# A nanobody against a Cellulomonas FeoA protein

The surface our nanobody covered, on a FeoA family protein from Cellulomonas, combined helices, strands and the loops beside them. Here are the two chains.

Target: MDLSSVPTGAFARVLSVDLDEGPRVRLRELGVRPGGELRVTQRGAFGGLVVGVGADRFAVDASTAASIRVAPVVGPAAPAAGPTSPTGSPGGTP

Starting nanobody: QVQLVESGGGSVQAGGSLRLSCAASGYTSSIHAMGWFRQAPGKEREGVAALHIRRGTTYYADSVKGRFTVSLDNAKNTVYLQMNSLKPEDTALYYCAAVADKFFPSMVEEFIDYWGQGTQVTVSA

Structure prediction before any mutation:
């Protein structure tokens, strides 16, 4: 799923950031990187989102949110992953 | 510091068209998204249309899709809102908005850096 699909107030774990290097590096500096955890705190106009990472809050537009792939964060009973496949897509262009 | 000046508001009959303009001046190289909000009497202000300046991505409220078009003249730092097939429900004070966030400029109202003064659009039956 992508970040735009995360319910307001919910946490998510980042799987990939499918953006150009500049925005991708900036997100990494804010803590948005594969394995990182974030929370959607608010929604705004046009699919814009307010994202919380630790104590920081920042806004992203809808196209940026669509380019951040995430998994939902379930409670402490989240299942241990089975054998992890390394077959994730390379950063492909469409 | 950036100043936003709207123009093109006015009165029109239902089914008519208007084009709003929002000229940005000052430190305009800092602006990375521009758009339009509106507020009708007795209602909360709502987003109408927006665009990301460098990527060219456009956004529209569902209520205006297919009728309104946002565009940019980058040389003039001016964003336009072409409003076609106007309805009485489009009557509102229309505000230009701009965001200075370089990487993820978004039209979340709390994070908007600059607002225009508003221009009135009145659509009569």
């Amino acid at each position: 799923m992508d970040l735009s699909s995360v319910p307001t107030g919910a946490f998510a774990r980042v799987l990939s950031v499918d953006l150009d290097e500049g925005p991708r590096v900036r997100l990494r500096e804010l803590g948005v990187r594969p394995g990182g955890e974030l929370r959607v705190t608010q929604r705004g106009a046009f699919g814009g989102l307010v994202v919380g990472v630790g104590a920081d809050r920042f806004a992203v537009d809808a196209s940026t949110a669509a380019s951040i792939r995430v998994a939902p964060v379930v409670g402490p009973a989240a299942p241990a992953a089975g054998p992890t496949s390394p077959t994730g897509s390379p950063g492909g262009t469409p | 510091q950036v100043q936003l000046v709207e123009s093109g508001g006015g009165s029109v009959q239902a089914g008519g068209s208007l084009r709003l303009s929002c000229a940005a001046s000052g430190y305009t190289s800092s602006i990375h998204a521009m758009g339009w909000f509106r507020q009708a009497p007795g209602k909360e202000r709502e987003g109408v249309a927006a665009l990301h300046i460098r990527r060219g991505t456009t956004y529209y409220a569902d209520s205006v899709k297919g009728r309104f078009t946002v565009s940019l003249d980058n040389a003039k730092n001016t964003v336009y809102l072409q409003m076609n097939s106007l309805k009485p429900e489009d009557t509102a004070l229309y505000y230009c908005a701009a965001v200075a966030d370089k990487f993820f400029p978004s039209m979340v109202e709390e994070f908007i850096d600059y607002w225009g003064q508003g221009t009135q659009v009145t659509v009569s039956a």

I number each chain sequentially, without an antibody numbering scheme. The structures here were modeled, so take every effect on binding as a prediction rather than a measurement.

On the target, the helices offered Gly22, Pro23, Arg26, Leu27 and Thr64. The strands offered mostly small or hydrophobic residues, including Gly44, Ala45, Gly48, Val50, Phe58, Ala59 and Val60, along with Arg57. Phe46 and Asp61 sat in loops. The nanobody met this surface with CDR3, two CDR2 residues and framework Phe37. Each mutant was compared with the best design up to that point, which I call the parent.

## 1. V108Y

The binder with V108Y was predicted to fall far short of the parent. Val108, in CDR3, had rested on the target's Gly44, Gly48 and Ala59, and tyrosine left no reliable docked structure. Such small residues let a partner come very close, so the ring probably had no room.

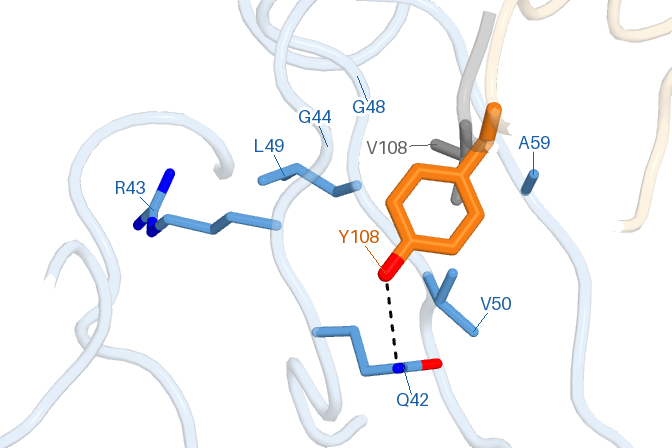
V108Y near target Gly44, Gly48 and Ala59, with the old side chain gray, the new one orange and target residues blue. Each close-up shows one of several predicted models, with close polar atoms joined by dashes; a bond that most other predictions lack is treated as absent in the text.

## 2. A50N

We can class A50N as affinity-reducing in the prediction. Ala50, in CDR2, had lain against the target's Phe46, and the mutant could not be placed with confidence. A larger, polar amide may suit that aromatic ring less well than a methyl group.

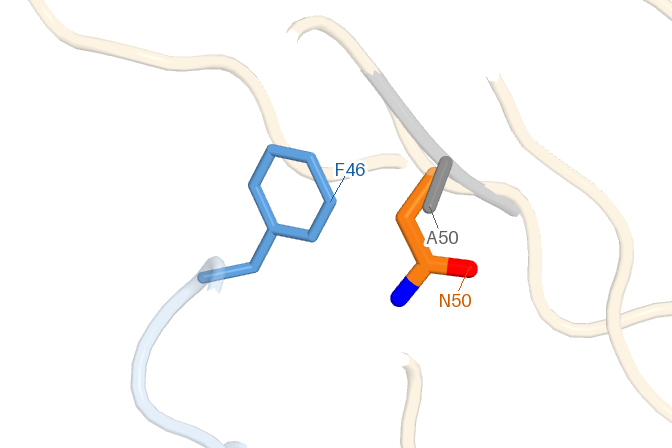
A50N beside target Phe46, with the mutant laid onto the earlier design's pose.

## 3. Y59M

In the Y59M mutant, the modeled bond with the target was stronger than in the parent. This CDR2 position touched the target's Phe46 both before and after, and the binder's His52 gained contact with target Asp61. Flexible methionine perhaps let the loop settle closer. This mutant became the parent.

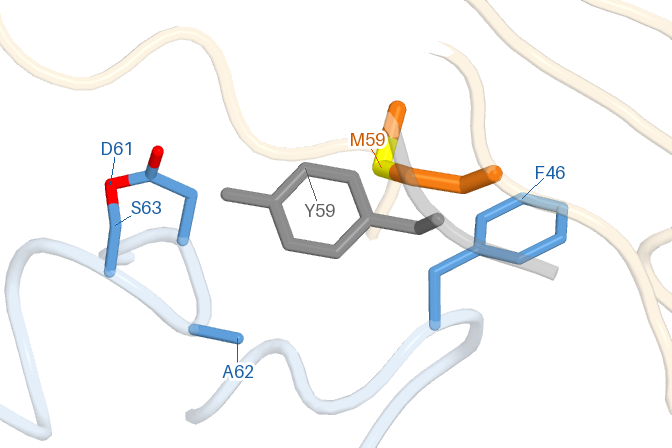
Y59M with target Phe46, Asp61, Ala62 and Ser63.

## 4. F104R

Think of F104R as a large downgrade to predicted binding. Phe104, in CDR3, had nestled among the target's Arg26, Leu27, Val60 and Thr64. Arginine gave no dependable pose, plausibly because it brought a charge into a largely hydrophobic patch, next to another arginine.

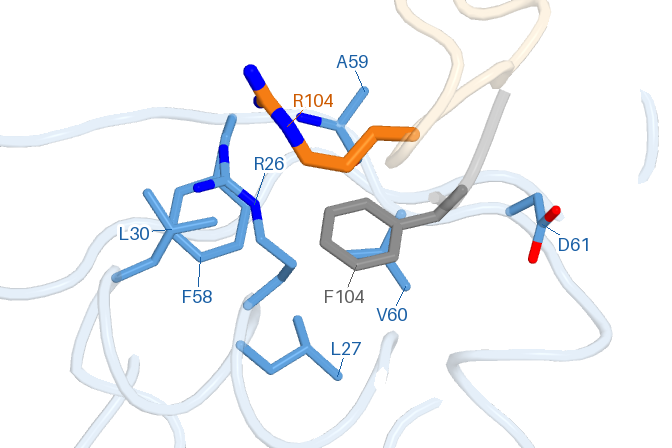
F104R among target Arg26, Leu27, Leu30 and Val60.

## 5. F103I

My guess from the model is that F103I weakened binding. Phe103, in CDR3, had covered Gly22, Pro23 and Arg26 on a target helix, and isoleucine reached only the last two. The binder's Phe104 also lost target Val60, and its Phe111 lost target Arg57. A branched side chain seemed a poor substitute for a flat ring.

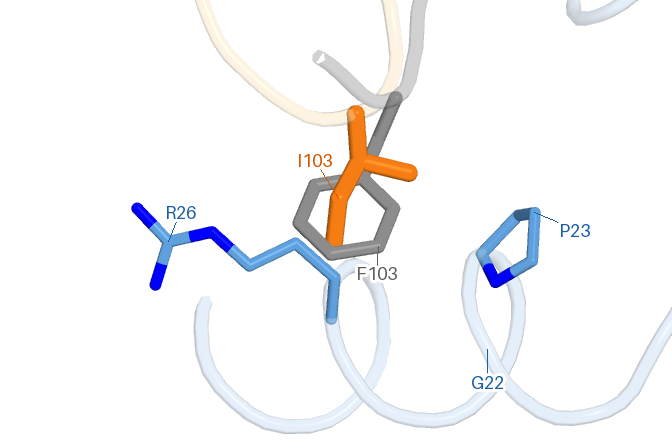
F103I against target Gly22, Pro23 and Arg26.

## 6. F103W

The binder with F103W was expected to roughly match the parent. Tryptophan covered the same target residues, Gly22, Pro23 and Arg26, which suggests that the larger ring fitted but found nothing more to grip. Phe103 stayed.

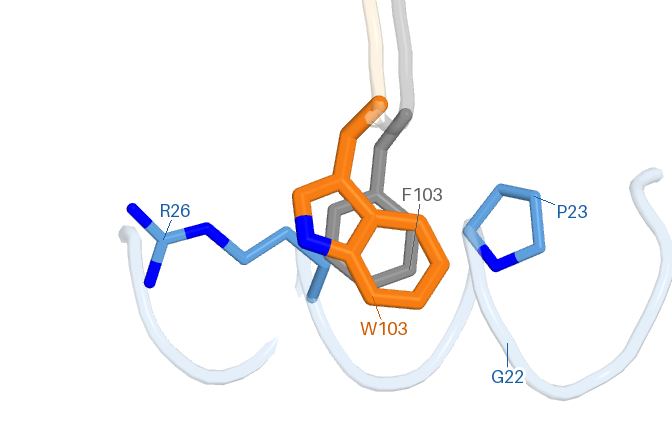
F103W beside target Gly22, Pro23 and Arg26.

## 7. A50P

For A50P, the predicted class was strongly affinity-reducing. Where alanine had touched the target's Phe46, proline left no trustworthy complex. Proline is nonpolar, but it restricts the backbone and removes an amide hydrogen, so it may have distorted this part of CDR2.

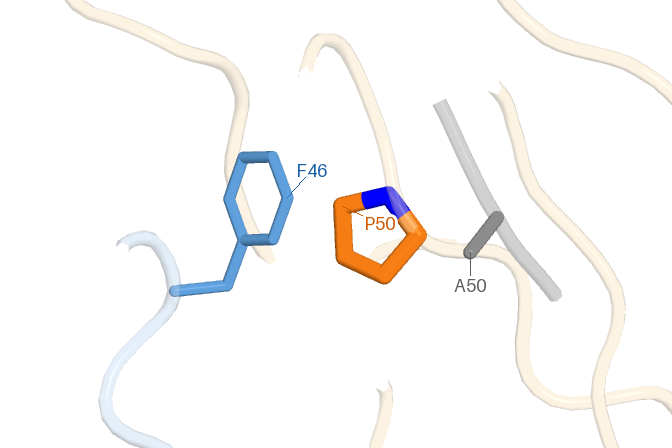
A50P next to target Phe46.

## 8. V108T

With V108T, the computed bond was far weaker than the parent's, and the pose became uncertain. Threonine has nearly valine's shape, with a hydroxyl in place of one methyl. I infer that the snug spot over the target's Gly44, Gly48 and Ala59 penalized a buried polar group.

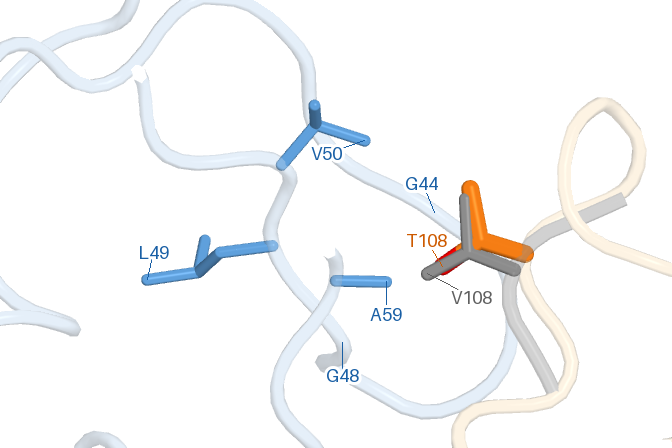
V108T over target Gly44, Gly48, Val50 and Ala59.

## 9. V108A

V108A amounted to a major downgrade in predicted binding, again without a convincing pose. Alanine was probably too short to fill the space above the target's Gly44, Gly48 and Ala59. Larger, more polar and smaller replacements had now all fared badly, pointing to a need for both valine's size and its hydrophobicity.

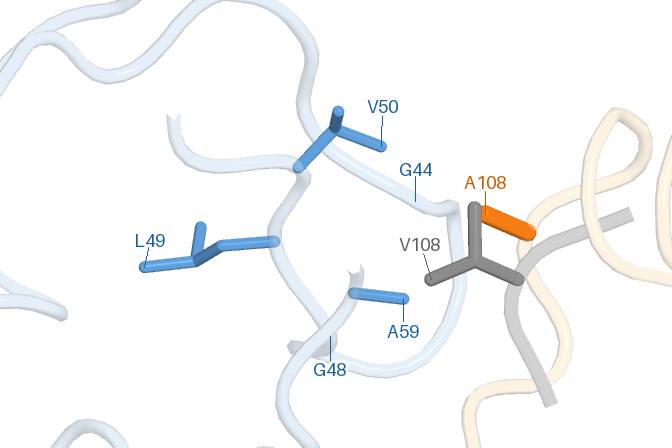
V108A facing target Gly44, Gly48, Val50 and Ala59.

## 10. F111L

Going by the model, F111L weakened binding greatly. Phe111, in CDR3, had spread across the target's Val50, Arg57, Phe58 and Ala59, whereas the leucine mutant found no clear placement. Hydrophobicity alone was apparently insufficient, and this stretch of strand may need a broad aromatic face.

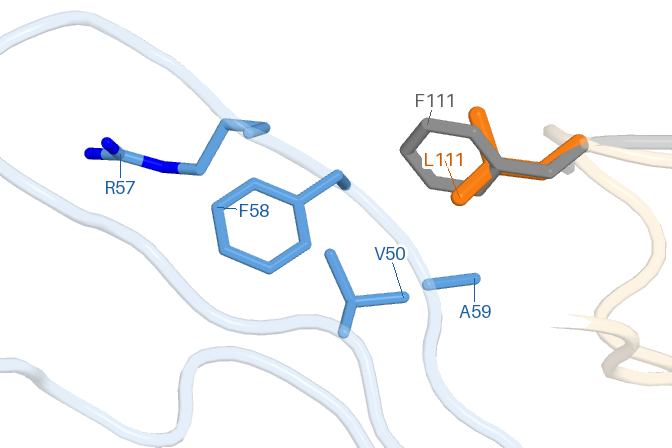
F111L across target Val50, Arg57, Phe58 and Ala59.

## 11. S106D

The binder with S106D was predicted to underperform the parent badly. Ser106, in CDR3, had sat against the target's Ala59, Val60 and Asp61 and hydrogen-bonded to the Val60 backbone. No credible pose emerged with aspartate, whose extra bulk and negative charge were likely unwelcome so near Asp61.

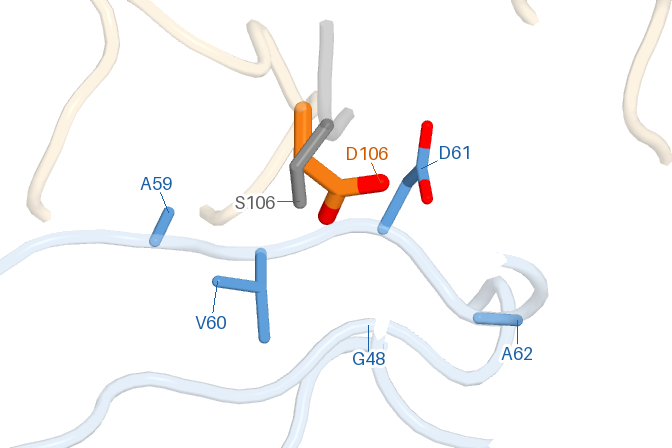
S106D near target Ala59, Val60 and Asp61.

## 12. F104V

The prediction put F104V in the severely affinity-reducing class, with no well-defined complex. Valine was hydrophobic but presumably could not span the target's Arg26, Leu27, Val60 and Thr64 as phenylalanine had. Together with the arginine mutant, this suggested that the position needed nonpolar bulk.

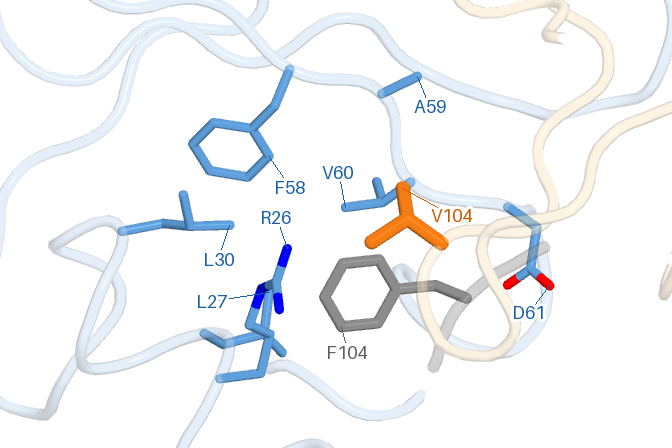
F104V among target Arg26, Leu27, Leu30 and Val60.

## 13. F103P

In the F103P mutant, the modeled bond was weaker than in the parent. Proline gave up the ring's hold on the target's Gly22 and Pro23 and only grazed Arg26 and Leu30. Target Asp61 also lost its contact with the binder's His52 and its salt bridge with the binder's Arg55, so the nanobody may have shifted.

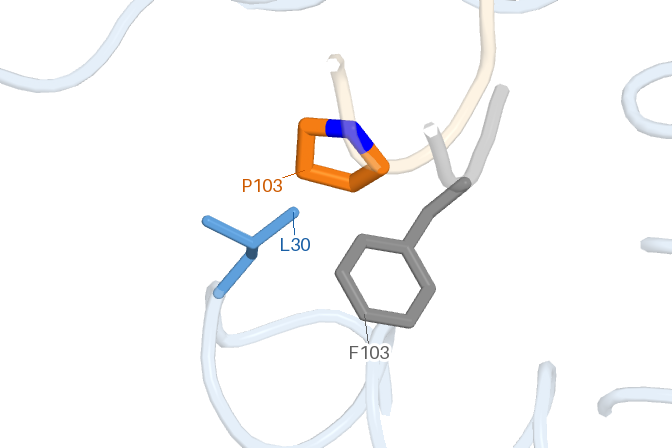
F103P near target Leu30, with the old binder laid onto the new pose.

## 14. M107F

Think of M107F as a large upgrade to predicted binding. Met107, in CDR3, had leaned on the target's Phe46. Phenylalanine kept that contact and added a backbone-to-backbone hydrogen bond with target Ala45, while the binder's Val108 reached target Val50. Ring-against-ring packing may have seated the loop more closely. This mutant, carrying Y59M and M107F, became the parent.

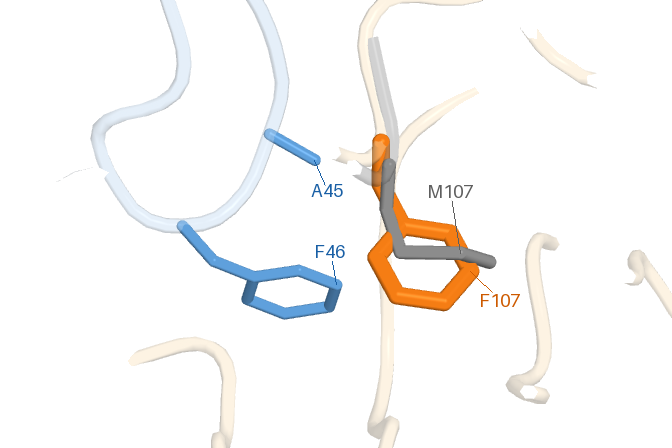
M107F with target Ala45 and Phe46.

## 15. S106A

My reading of the model is that S106A strengthened binding. Both serine and alanine touched the target's Ala59, Val60 and Asp61, so the contacts alone did not explain the gain. Serine's earlier hydrogen bond was absent in this parent, and shedding an unpaired hydroxyl may have helped. S106A joined the parent.

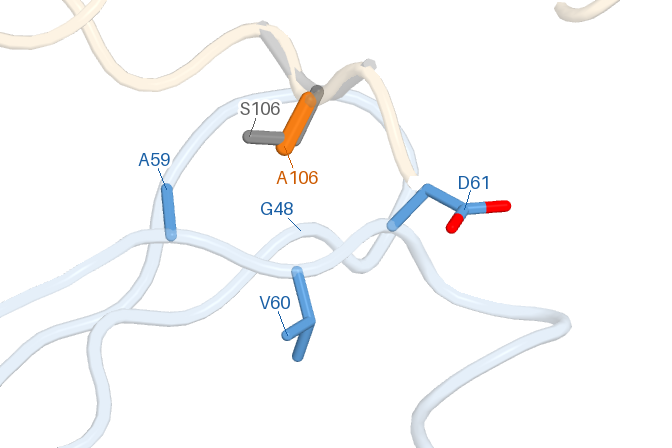
S106A against target Ala59, Val60 and Asp61.

## 16. P105M

The binder with P105M was expected to bind far less well than the parent. Either residue at this CDR3 position merely brushed the target's Asp61, and the binder's Phe104 even gained a backbone-to-backbone hydrogen bond with Asp61. Those contacts did not account for the loss. Proline may have been holding the loop in shape.

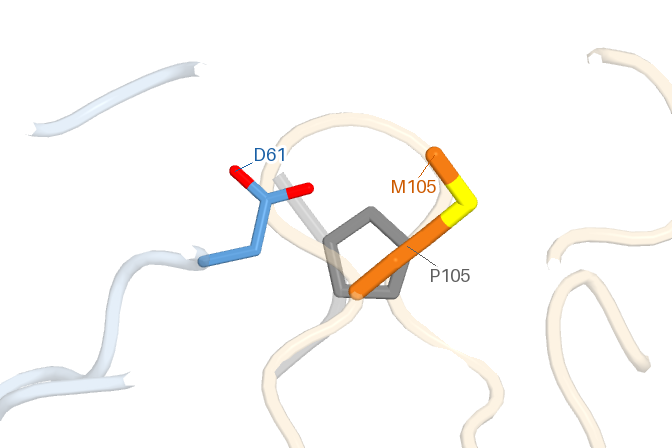
P105M beside target Asp61.

## 17. F103Y

F103Y came out roughly affinity-neutral in the prediction. Tyrosine lay over the target's Gly22, Pro23 and Arg26 just as phenylalanine had, and its hydroxyl brought no evident benefit. The parent kept Phe103.

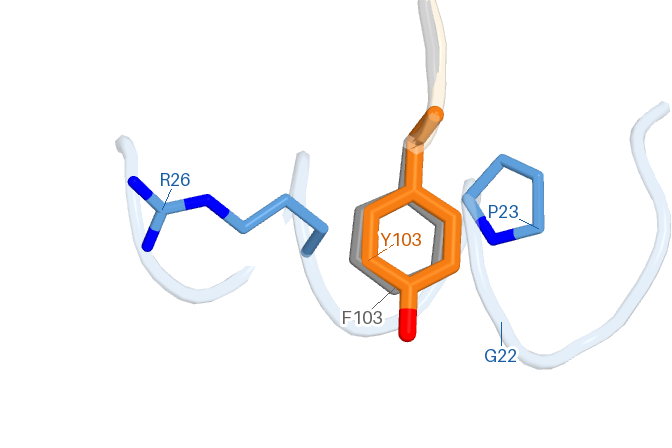
F103Y over target Gly22, Pro23 and Arg26.

## What this target wants

The best design overall carried Y59M, S106A and M107F. It was predicted to bind far better than the starting nanobody, with a confidently modeled interface.

Final nanobody: QVQLVESGGGSVQAGGSLRLSCAASGYTSSIHAMGWFRQAPGKEREGVAALHIRRGTTMYADSVKGRFTVSLDNAKNTVYLQMNSLKPEDTALYYCAAVADKFFPAFVEEFIDYWGQGTQVTVSA

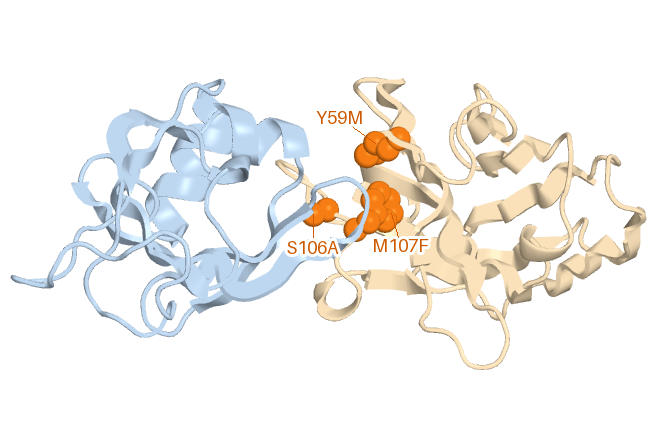
The final complex, with the target pale blue, the binder pale orange and the side chains that differ from the start as orange spheres.

So what did the predictions favor? Chiefly, they favored a closely fitted, hydrophobic CDR3. Against the target's helices, binder position 103 did best with an aromatic ring, whether phenylalanine, tyrosine or tryptophan, and 104 with phenylalanine. Over the strands, the preferences were a small alanine at 106, valine at 108 and phenylalanine at 111. Pro105 was worth keeping, although it made little contact.

Around the target's Phe46, the models favored binder Phe107, Met59 and the compact Ala50. Binder Phe37 on target Ala45 and the salt bridge from binder Glu110 to target Arg57 persisted, though neither was tested by mutation.

The predictions argued against charge at binder positions 104 and 106, smaller nonaromatic replacements at 103, 104 and 111, and asparagine or proline at 50. At 108, they argued against going bulkier, smaller or more polar than valine.